The target is a bacterial fluoroacetyl-CoA-specific thioesterase-like domain-containing protein.

Target sequence: MLKEGMSLTLEKIVNENETAAKIASGALNVFATPILIAFMENASFELVQKELPAGETTVGISVDIKHLKANLVGDKIKCVSVLEKIDGKKLDFSVKVYHGDTLVGEGKHGRFIVNEEKFLSKLKG

Starting nanobody, numbered sequentially along the chain: QLQLVESGGGLVQAGGSMRLSCAASRNIGNYSMGWHRQAPGKQRELVAKIRLYFMQYADSVKGRFTISRDNTKNTVYLQMNSLKVEDTAVYYCAANLSTDRSPYWGQGTQVTVSS

A model of the two together, with the target as the first chain:
Amino acid sequence: MLKEGMSLTLEKIVNENETAAKIASGALNVFATPILIAFMENASFELVQKELPAGETTVGISVDIKHLKANLVGDKIKCVSVLEKIDGKKLDFSVKVYHGDTLVGEGKHGRFIVNEEKFLSKLKG
Amino acid sequence: QLQLVESGGGLVQAGGSMRLSCAASRNIGNYSMGWHRQAPGKQRELVAKIRLYFMQYADSVKGRFTISRDNTKNTVYLQMNSLKVEDTAVYYCAANLSTDRSPYWGQGTQVTVSS
């Protein structure tokens, strides 16, 4: 059952395919901001997915974050996602990413609960 | 129809290492892949899972086990180091394409850690 205050901490190592240069989001061989966002989204998705009934999932609807520090390939980083608010099907998360004790990024992320089959069928028309 | 076949299990002494493999019958790039285990008299539990470059581990195996995948070989691996007697279980490979909780399962492979 979903409950406000639930949290998940995930860790990863920055992969060579996740740099700004590799994904064309910048020129430098540093951890790309879009992948930082993907990491934050993944943590938030995983935090709540295990509590949802079969056939339900979440889709991302908003991201408002700051990328405060750069990371190199090989750096070990961790993301803490906290489910801050449940408003019907709308879920609000706080997300923070660390390298050691150093805050690398932080912000807010919104997700919406959907039935997978119904959601996809409406898109197909 | 996705088929999963585990291999690499067997008998190993405590402190040892073992690598499990899970071969898939088709491309697994879109799947969330994972390893679960079931010890005698216990419920099946998640050990590790991977989607793209995002991994999760059970607390009991963090720092000792590593999940990885090779999409060109349609194979998922579980590298198990510093094995303990409590790691003894049947290990199952699982694949989820969707979130409906109807994963594809392999047949399982026995891992026995002796002291």

Every structure and binding effect described here is a computational prediction, not a measurement.

Q: Do S98→N and D100→L, in the binder's CDR3 loop, help or hurt binding?

A: They are predicted to hurt. Neither version has a reliable placement on the target, so contacts cannot say why. The starting design remains the baseline, the best design so far, on which each trial builds.

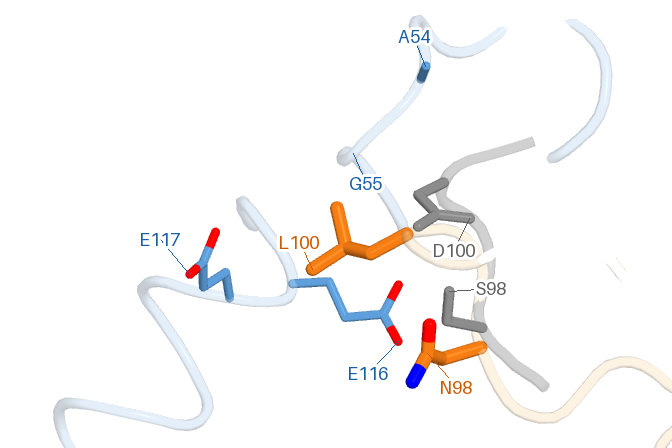
S98→N and D100→L near target A54, G55, E116 and E117, with old side chains gray, new ones orange and target residues blue. In every panel, a dashed line is a polar contact in that particular model; the text follows the consensus of the predictions, so the two can differ.

Q: What is the best estimate for F54→T in CDR2, with S98→H, T99→N and R101→M in CDR3: stronger, weaker or unchanged binding?

A: Weaker, by this estimate. The binder's position is still uncertain, and no single change can be blamed.

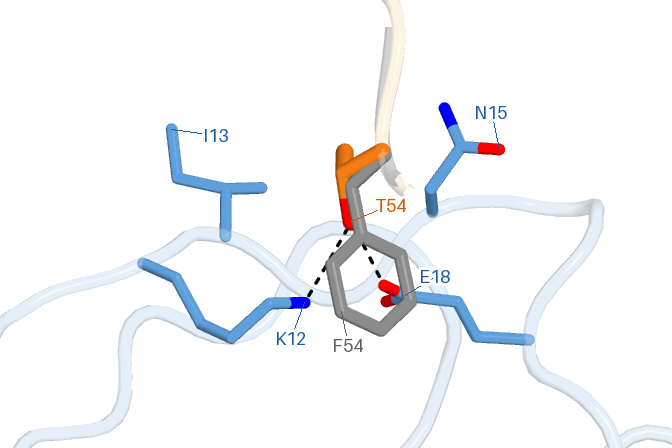
F54→T near target K12, I13, N15 and E18, with the old binder laid onto the new pose.

Q: Do K49→L in CDR2 and T99→A make the binder stickier?

A: No, less sticky in the prediction. There is again no dependable interface to interpret.

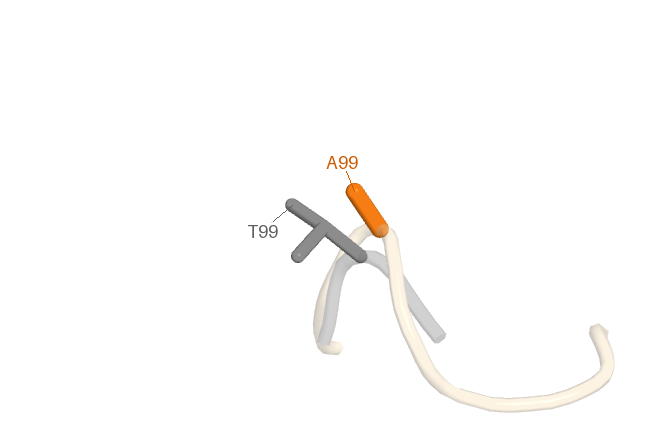
T99→A, with the old binder laid onto the new pose and no target residue close enough to draw.

Q: Does pairing T99→I with R101→K help or hurt?

A: It hurts predicted binding. The pair adds hydrophobic bulk to CDR3 and keeps its positive charge, but without a settled pose the cause is unclear.

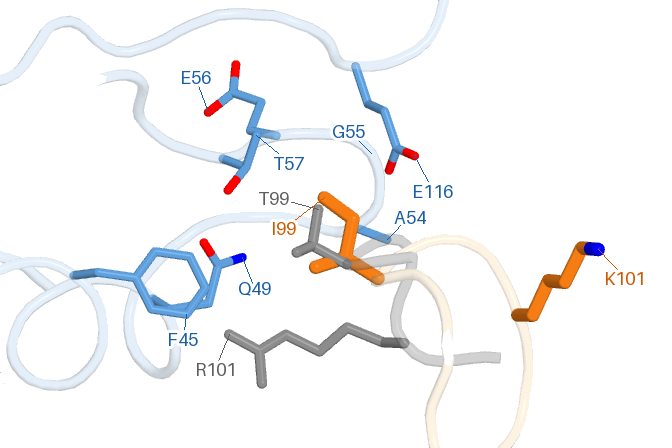
T99→I and R101→K near target F45, Q49, A54, G55 and E116.

Q: Would Q56→S in CDR2 and T99→K strengthen, weaken or preserve binding?

A: Weaken it, by this estimate. The docking remains too uncertain to offer a reason.

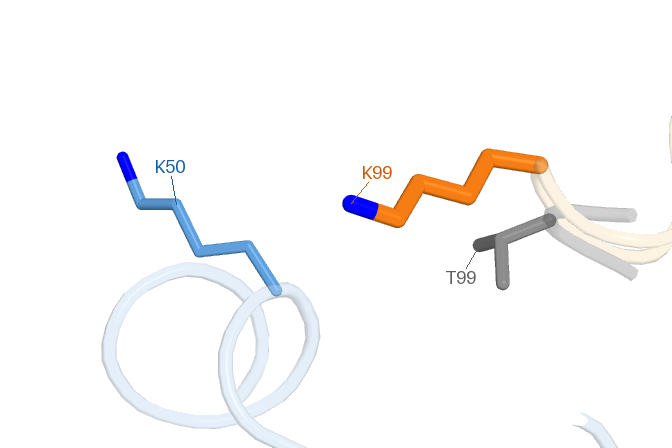
T99→K near target K50, with the old binder laid onto the new pose.

Q: Is the binder stickier with T99→S and R101→Y?

A: No, it is predicted to be less sticky. Trimming one side chain and trading a charge for an aromatic ring still yields no clear pose.

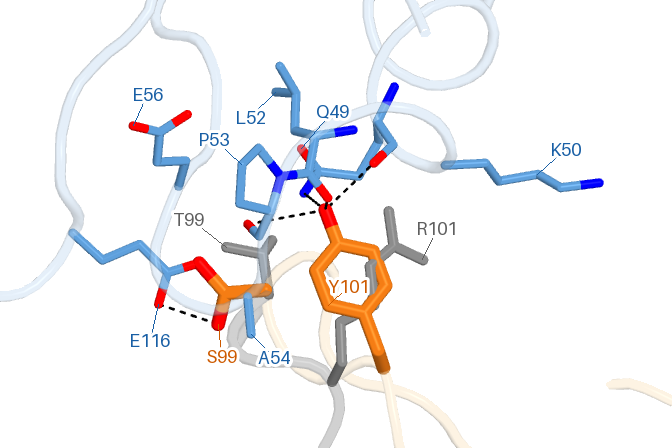
T99→S and R101→Y near target Q49, K50, L52, A54 and E116.

Q: Do Y53→N in CDR2 and S98→P help or hurt?

A: They help predicted binding greatly, and a well-defined pose appears. Binder N53 hydrogen-bonds to target E18 and to the backbone of target I13, while binder P98 rests against F45 on a target helix.

Asparagine's small amide plausibly suits that polar spot, and proline may stiffen CDR3 while offering its ring to the phenylalanine. This trial cannot divide the credit. Both changes enter the baseline.

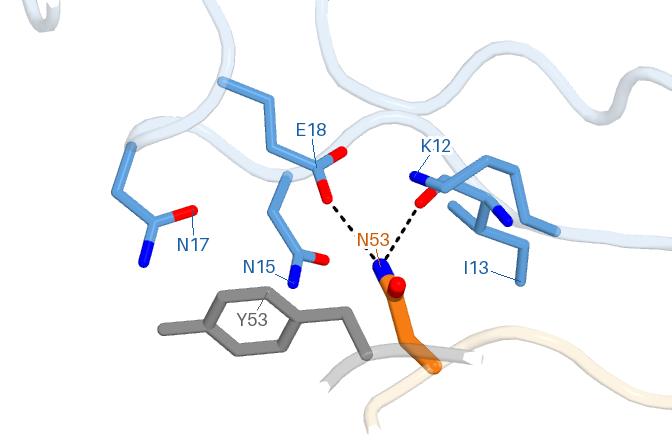
Y53→N near target K12, I13, N15, N17 and E18.

Q: What is the estimate for F54→W, M55→I and Y57→S in CDR2, together with R101→N?

A: Much weaker predicted binding, and the pose is no longer reliable. In the baseline, binder F54 lies against target K12, F39 and N42. Binder M55 makes a backbone-to-backbone hydrogen bond with target E11 and touches K12, while binder Y57 also leans on E11. Binder R101 bonds to the backbone of target L52 and contacts A54.

The changes may disturb both loops' footholds at once, and all are dropped.

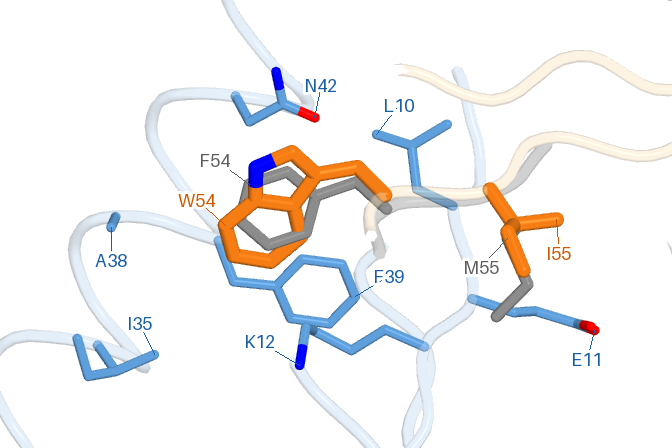
F54→W and M55→I near target L10, E11, K12, F39 and N42.

Q: Does F54→Y alone make the binder stickier?

A: Yes, stickier as modelled. Tyrosine keeps the contacts with target K12, F39 and N42 and adds L10. The slightly longer aromatic side chain seems to fit better where the target's strand meets its helix. Y54 joins the baseline.

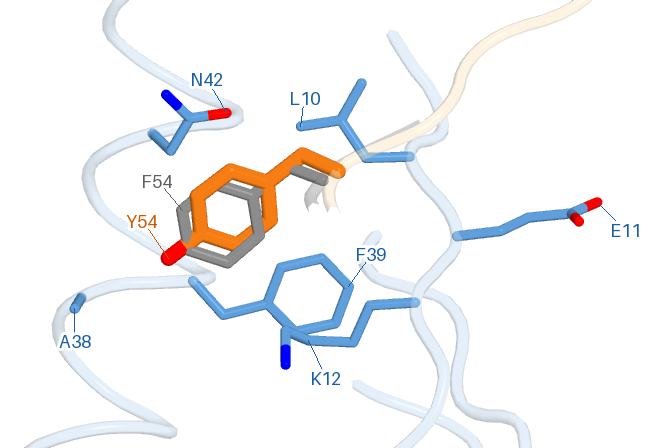
F54→Y near target L10, K12, F39 and N42.

Q: Does Y54→T help or hurt?

A: It hurts, according to the prediction. Threonine still touches target L10 and F39 but loses K12 and N42. Nearby, binder N53 gains a hydrogen bond to target K12, while binder M55 stops packing against that lysine. A short side chain probably cannot span the site as the ring does, and Y54 stays.

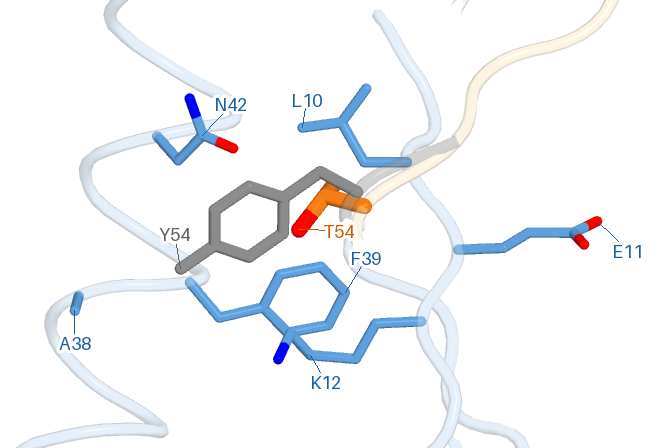
Y54→T near target L10, K12, F39 and N42.

Q: Does Q56→K strengthen, weaken or preserve binding?

A: It weakens binding sharply, by this estimate. Binder Q56 sits against target L10, and with lysine there is no trustworthy pose. A positive charge may be poorly tolerated beside that hydrophobic residue, though this contact alone does not explain so large a loss.

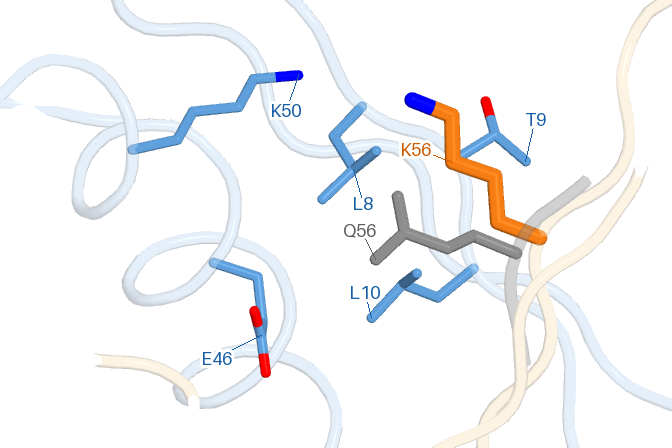
Q56→K near target L8, T9, L10, E46 and K50.

Q: Do N53→G and Y54→F make the binder stickier?

A: No, less sticky in the model. Glycine gives up the hydrogen bonds to target I13 and E18 and only grazes E11 and K12. Phenylalanine keeps target K12, F39 and N42 but exchanges L10 for A38. Since phenylalanine already trails tyrosine here, glycine's share of the loss is uncertain.

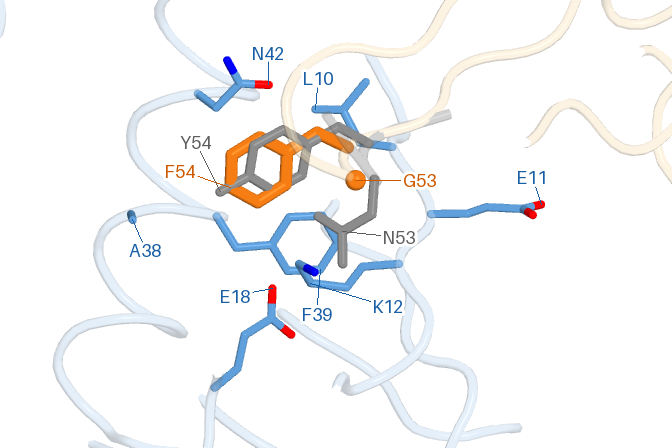
N53→G and Y54→F near target L10, K12, E18, A38, F39 and N42.

Q: Do Q56→Y and R101→K help or hurt?

A: They are predicted to help. Binder Y56 keeps the contact with target L10 and extends along the strand to L8. Where binder R101 bonds to the backbone of target L52, K101 bonds to the backbones of Q49, K50 and L52 and lies against A54.

An aromatic ring suits leucine neighbors, and lysine's charged tip may nestle among the carbonyls at the end of the target helix. Either change could drive the gain, and both are carried forward.

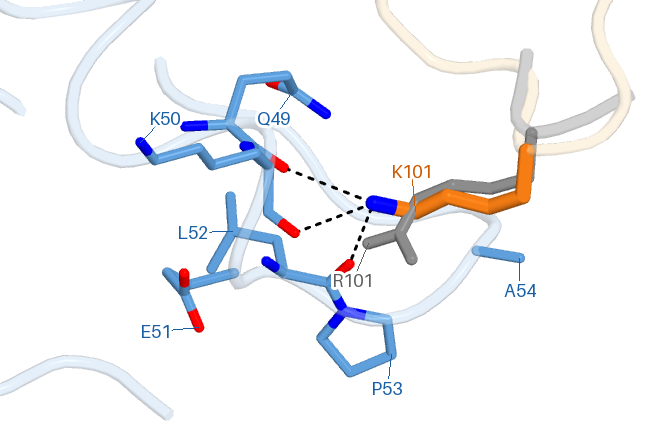
R101→K near target Q49, K50, L52 and A54.

Q: What is the best estimate for Y56→D with K101→Y?

A: Far weaker computed binding, with no dependable placement. Aspartate puts a charge where a ring meets target L8 and L10, and tyrosine removes the amine that bonds to the target backbone. Both are plausible mismatches, and neither is kept.

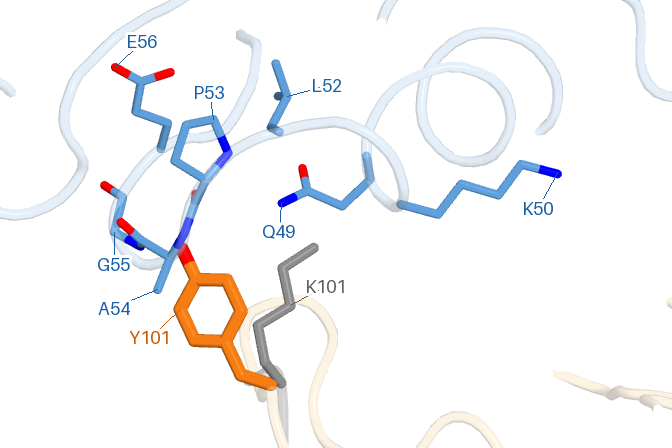
K101→Y near target Q49, K50, L52 and A54, with the variant laid onto the earlier design's pose.

Q: Does P98→S make the binder stickier?

A: No, it is expected to be less sticky. Serine still touches target F45, and binder T99 even gains a contact with target T57, so the contacts do not explain the decline. Proline's value may lie in restricting the loop's shape. P98 stays.

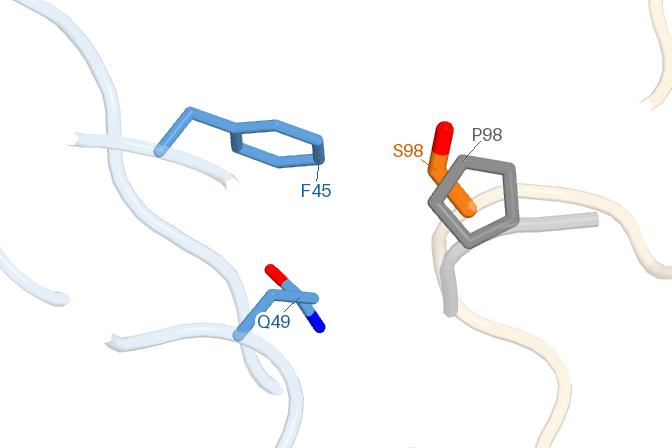
P98→S near target F45 and Q49.

Q: Do N53→L and Y56→A help or hurt?

A: They hurt predicted binding badly, and the pose becomes uncertain. Leucine cannot reproduce binder N53's side-chain hydrogen bond to target E18, and alanine is probably too short to cover target L8 and L10. The two effects cannot be separated, and the baseline stands.

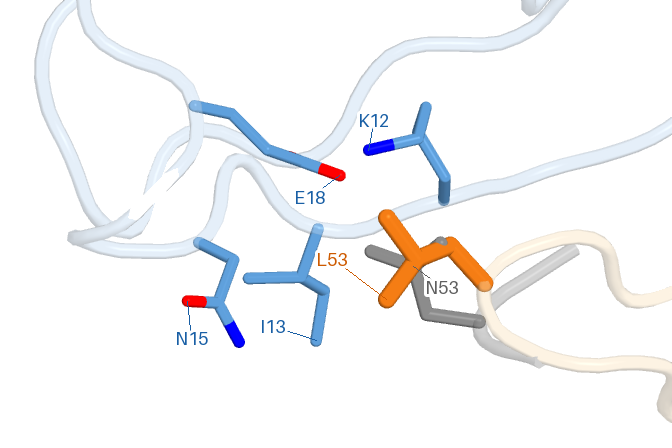
N53→L near target K12, I13, N15 and E18, with the variant laid onto the earlier design's pose.

Q: Would T99→V strengthen, weaken or preserve binding?

A: Roughly preserve it, by this estimate. Binder T99 only brushes target Q49, G55, E56, T57 and E116, while the similarly shaped valine settles against G55. Threonine's hydroxyl apparently contributes little. The baseline keeps T99.

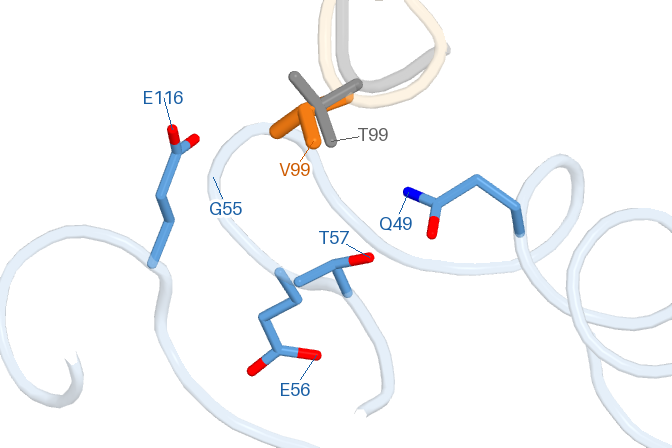
T99→V near target Q49, G55, E56, T57 and E116.

Q: Is the binder stickier with L52→F and N53→E in CDR2, plus T99→V and D100→S?

A: Yes, stickier in the prediction. In place of threonine's glancing contacts, binder V99 forms a backbone-to-backbone hydrogen bond with target G55 and presses against G55 and E116. Binder P98 also gains contact with target Q49. Binder S100 just reaches target A54, whereas D100 has no lasting contact, and binder position 52 has none before or after.

Binder E53 trades the hydrogen bond to target E18 for packing against K12. That lysine's positive charge may offset the awkward closeness of the two glutamates. Valine alone is about neutral, so the gain seems to need at least one of its companions. All four enter the baseline.

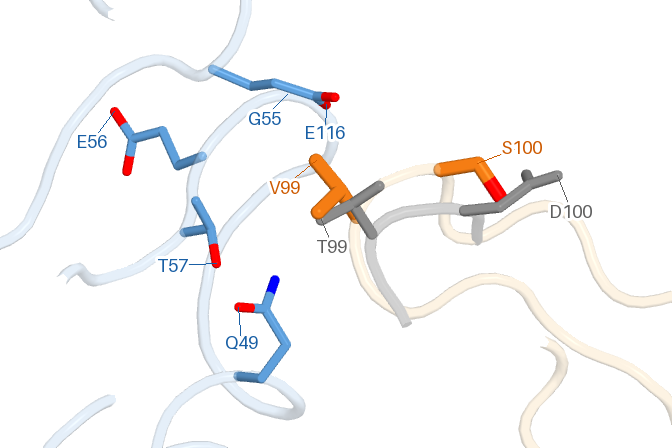
T99→V and D100→S near target Q49, G55, E56, T57 and E116.

Q: Do K49→H, Y56→Q, V99→Y and K101→W help or hurt?

A: They hurt predicted binding severely, leaving no reliable pose. In the baseline, binder K49 forms a salt bridge with target E46, binder Y56 covers target L8, and binder V99 and K101 hydrogen-bond to the target backbone. Mostly neutral histidine is a poor substitute in a salt bridge, and the large rings may crowd CDR3, but no one change can be singled out.

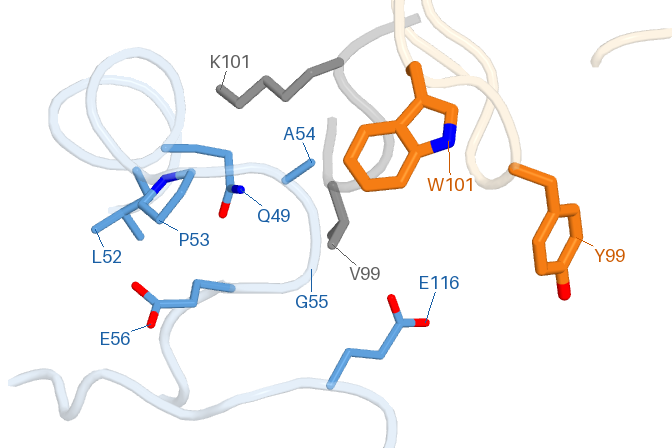
V99→Y and K101→W near target Q49, L52, A54, G55 and E116, with the variant laid onto the earlier design's pose.

The best design overall carries L52→F, Y53→E, F54→Y, Q56→Y, S98→P, T99→V, D100→S and R101→K. It has a confidently modelled interface and is predicted to bind far better than the start.

Final sequence: QLQLVESGGGLVQAGGSMRLSCAASRNIGNYSMGWHRQAPGKQRELVAKIRFEYMYYADSVKGRFTISRDNTKNTVYLQMNSLKVEDTAVYYCAANLPVSKSPYWGQGTQVTVSS

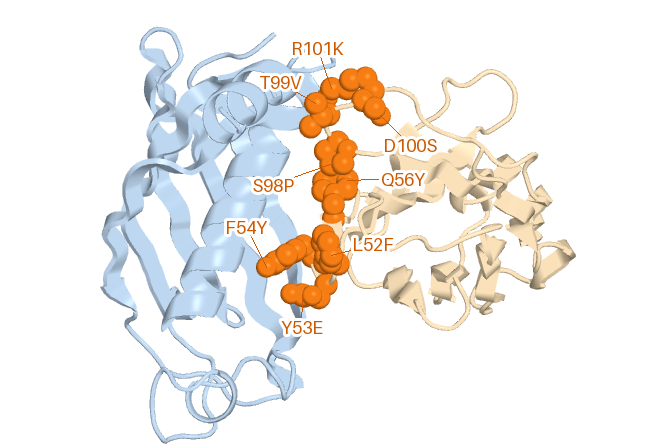
The whole final complex, with the target pale blue, the binder pale orange and side chains that differ from the start as orange spheres.

The predictions favor a binder that holds this target with both CDR2 and CDR3. In CDR2, tyrosine at 54 spans target K12, F39 and N42, and does better than phenylalanine or threonine. Tyrosine at 56 covers target L8, though its benefit is seen only alongside another change. Binder M55 and Y57 hold the target strand at E11, and binder K49 supplies a positive partner for target E46. Binder position 53 accommodates polar asparagine or glutamate.

In CDR3, the predictions favor proline at 98 against target F45, a compact valine or threonine at 99 beside target G55, and lysine at 101 reaching the backbone of target Q49 and L52.

They argue most directly against threonine at binder position 54, lysine at 56 and serine at 98. Glycine or leucine at 53, aspartate or alanine at 56, and large aromatics at 99 or 101 also look unfavorable, although that evidence comes only from combined changes.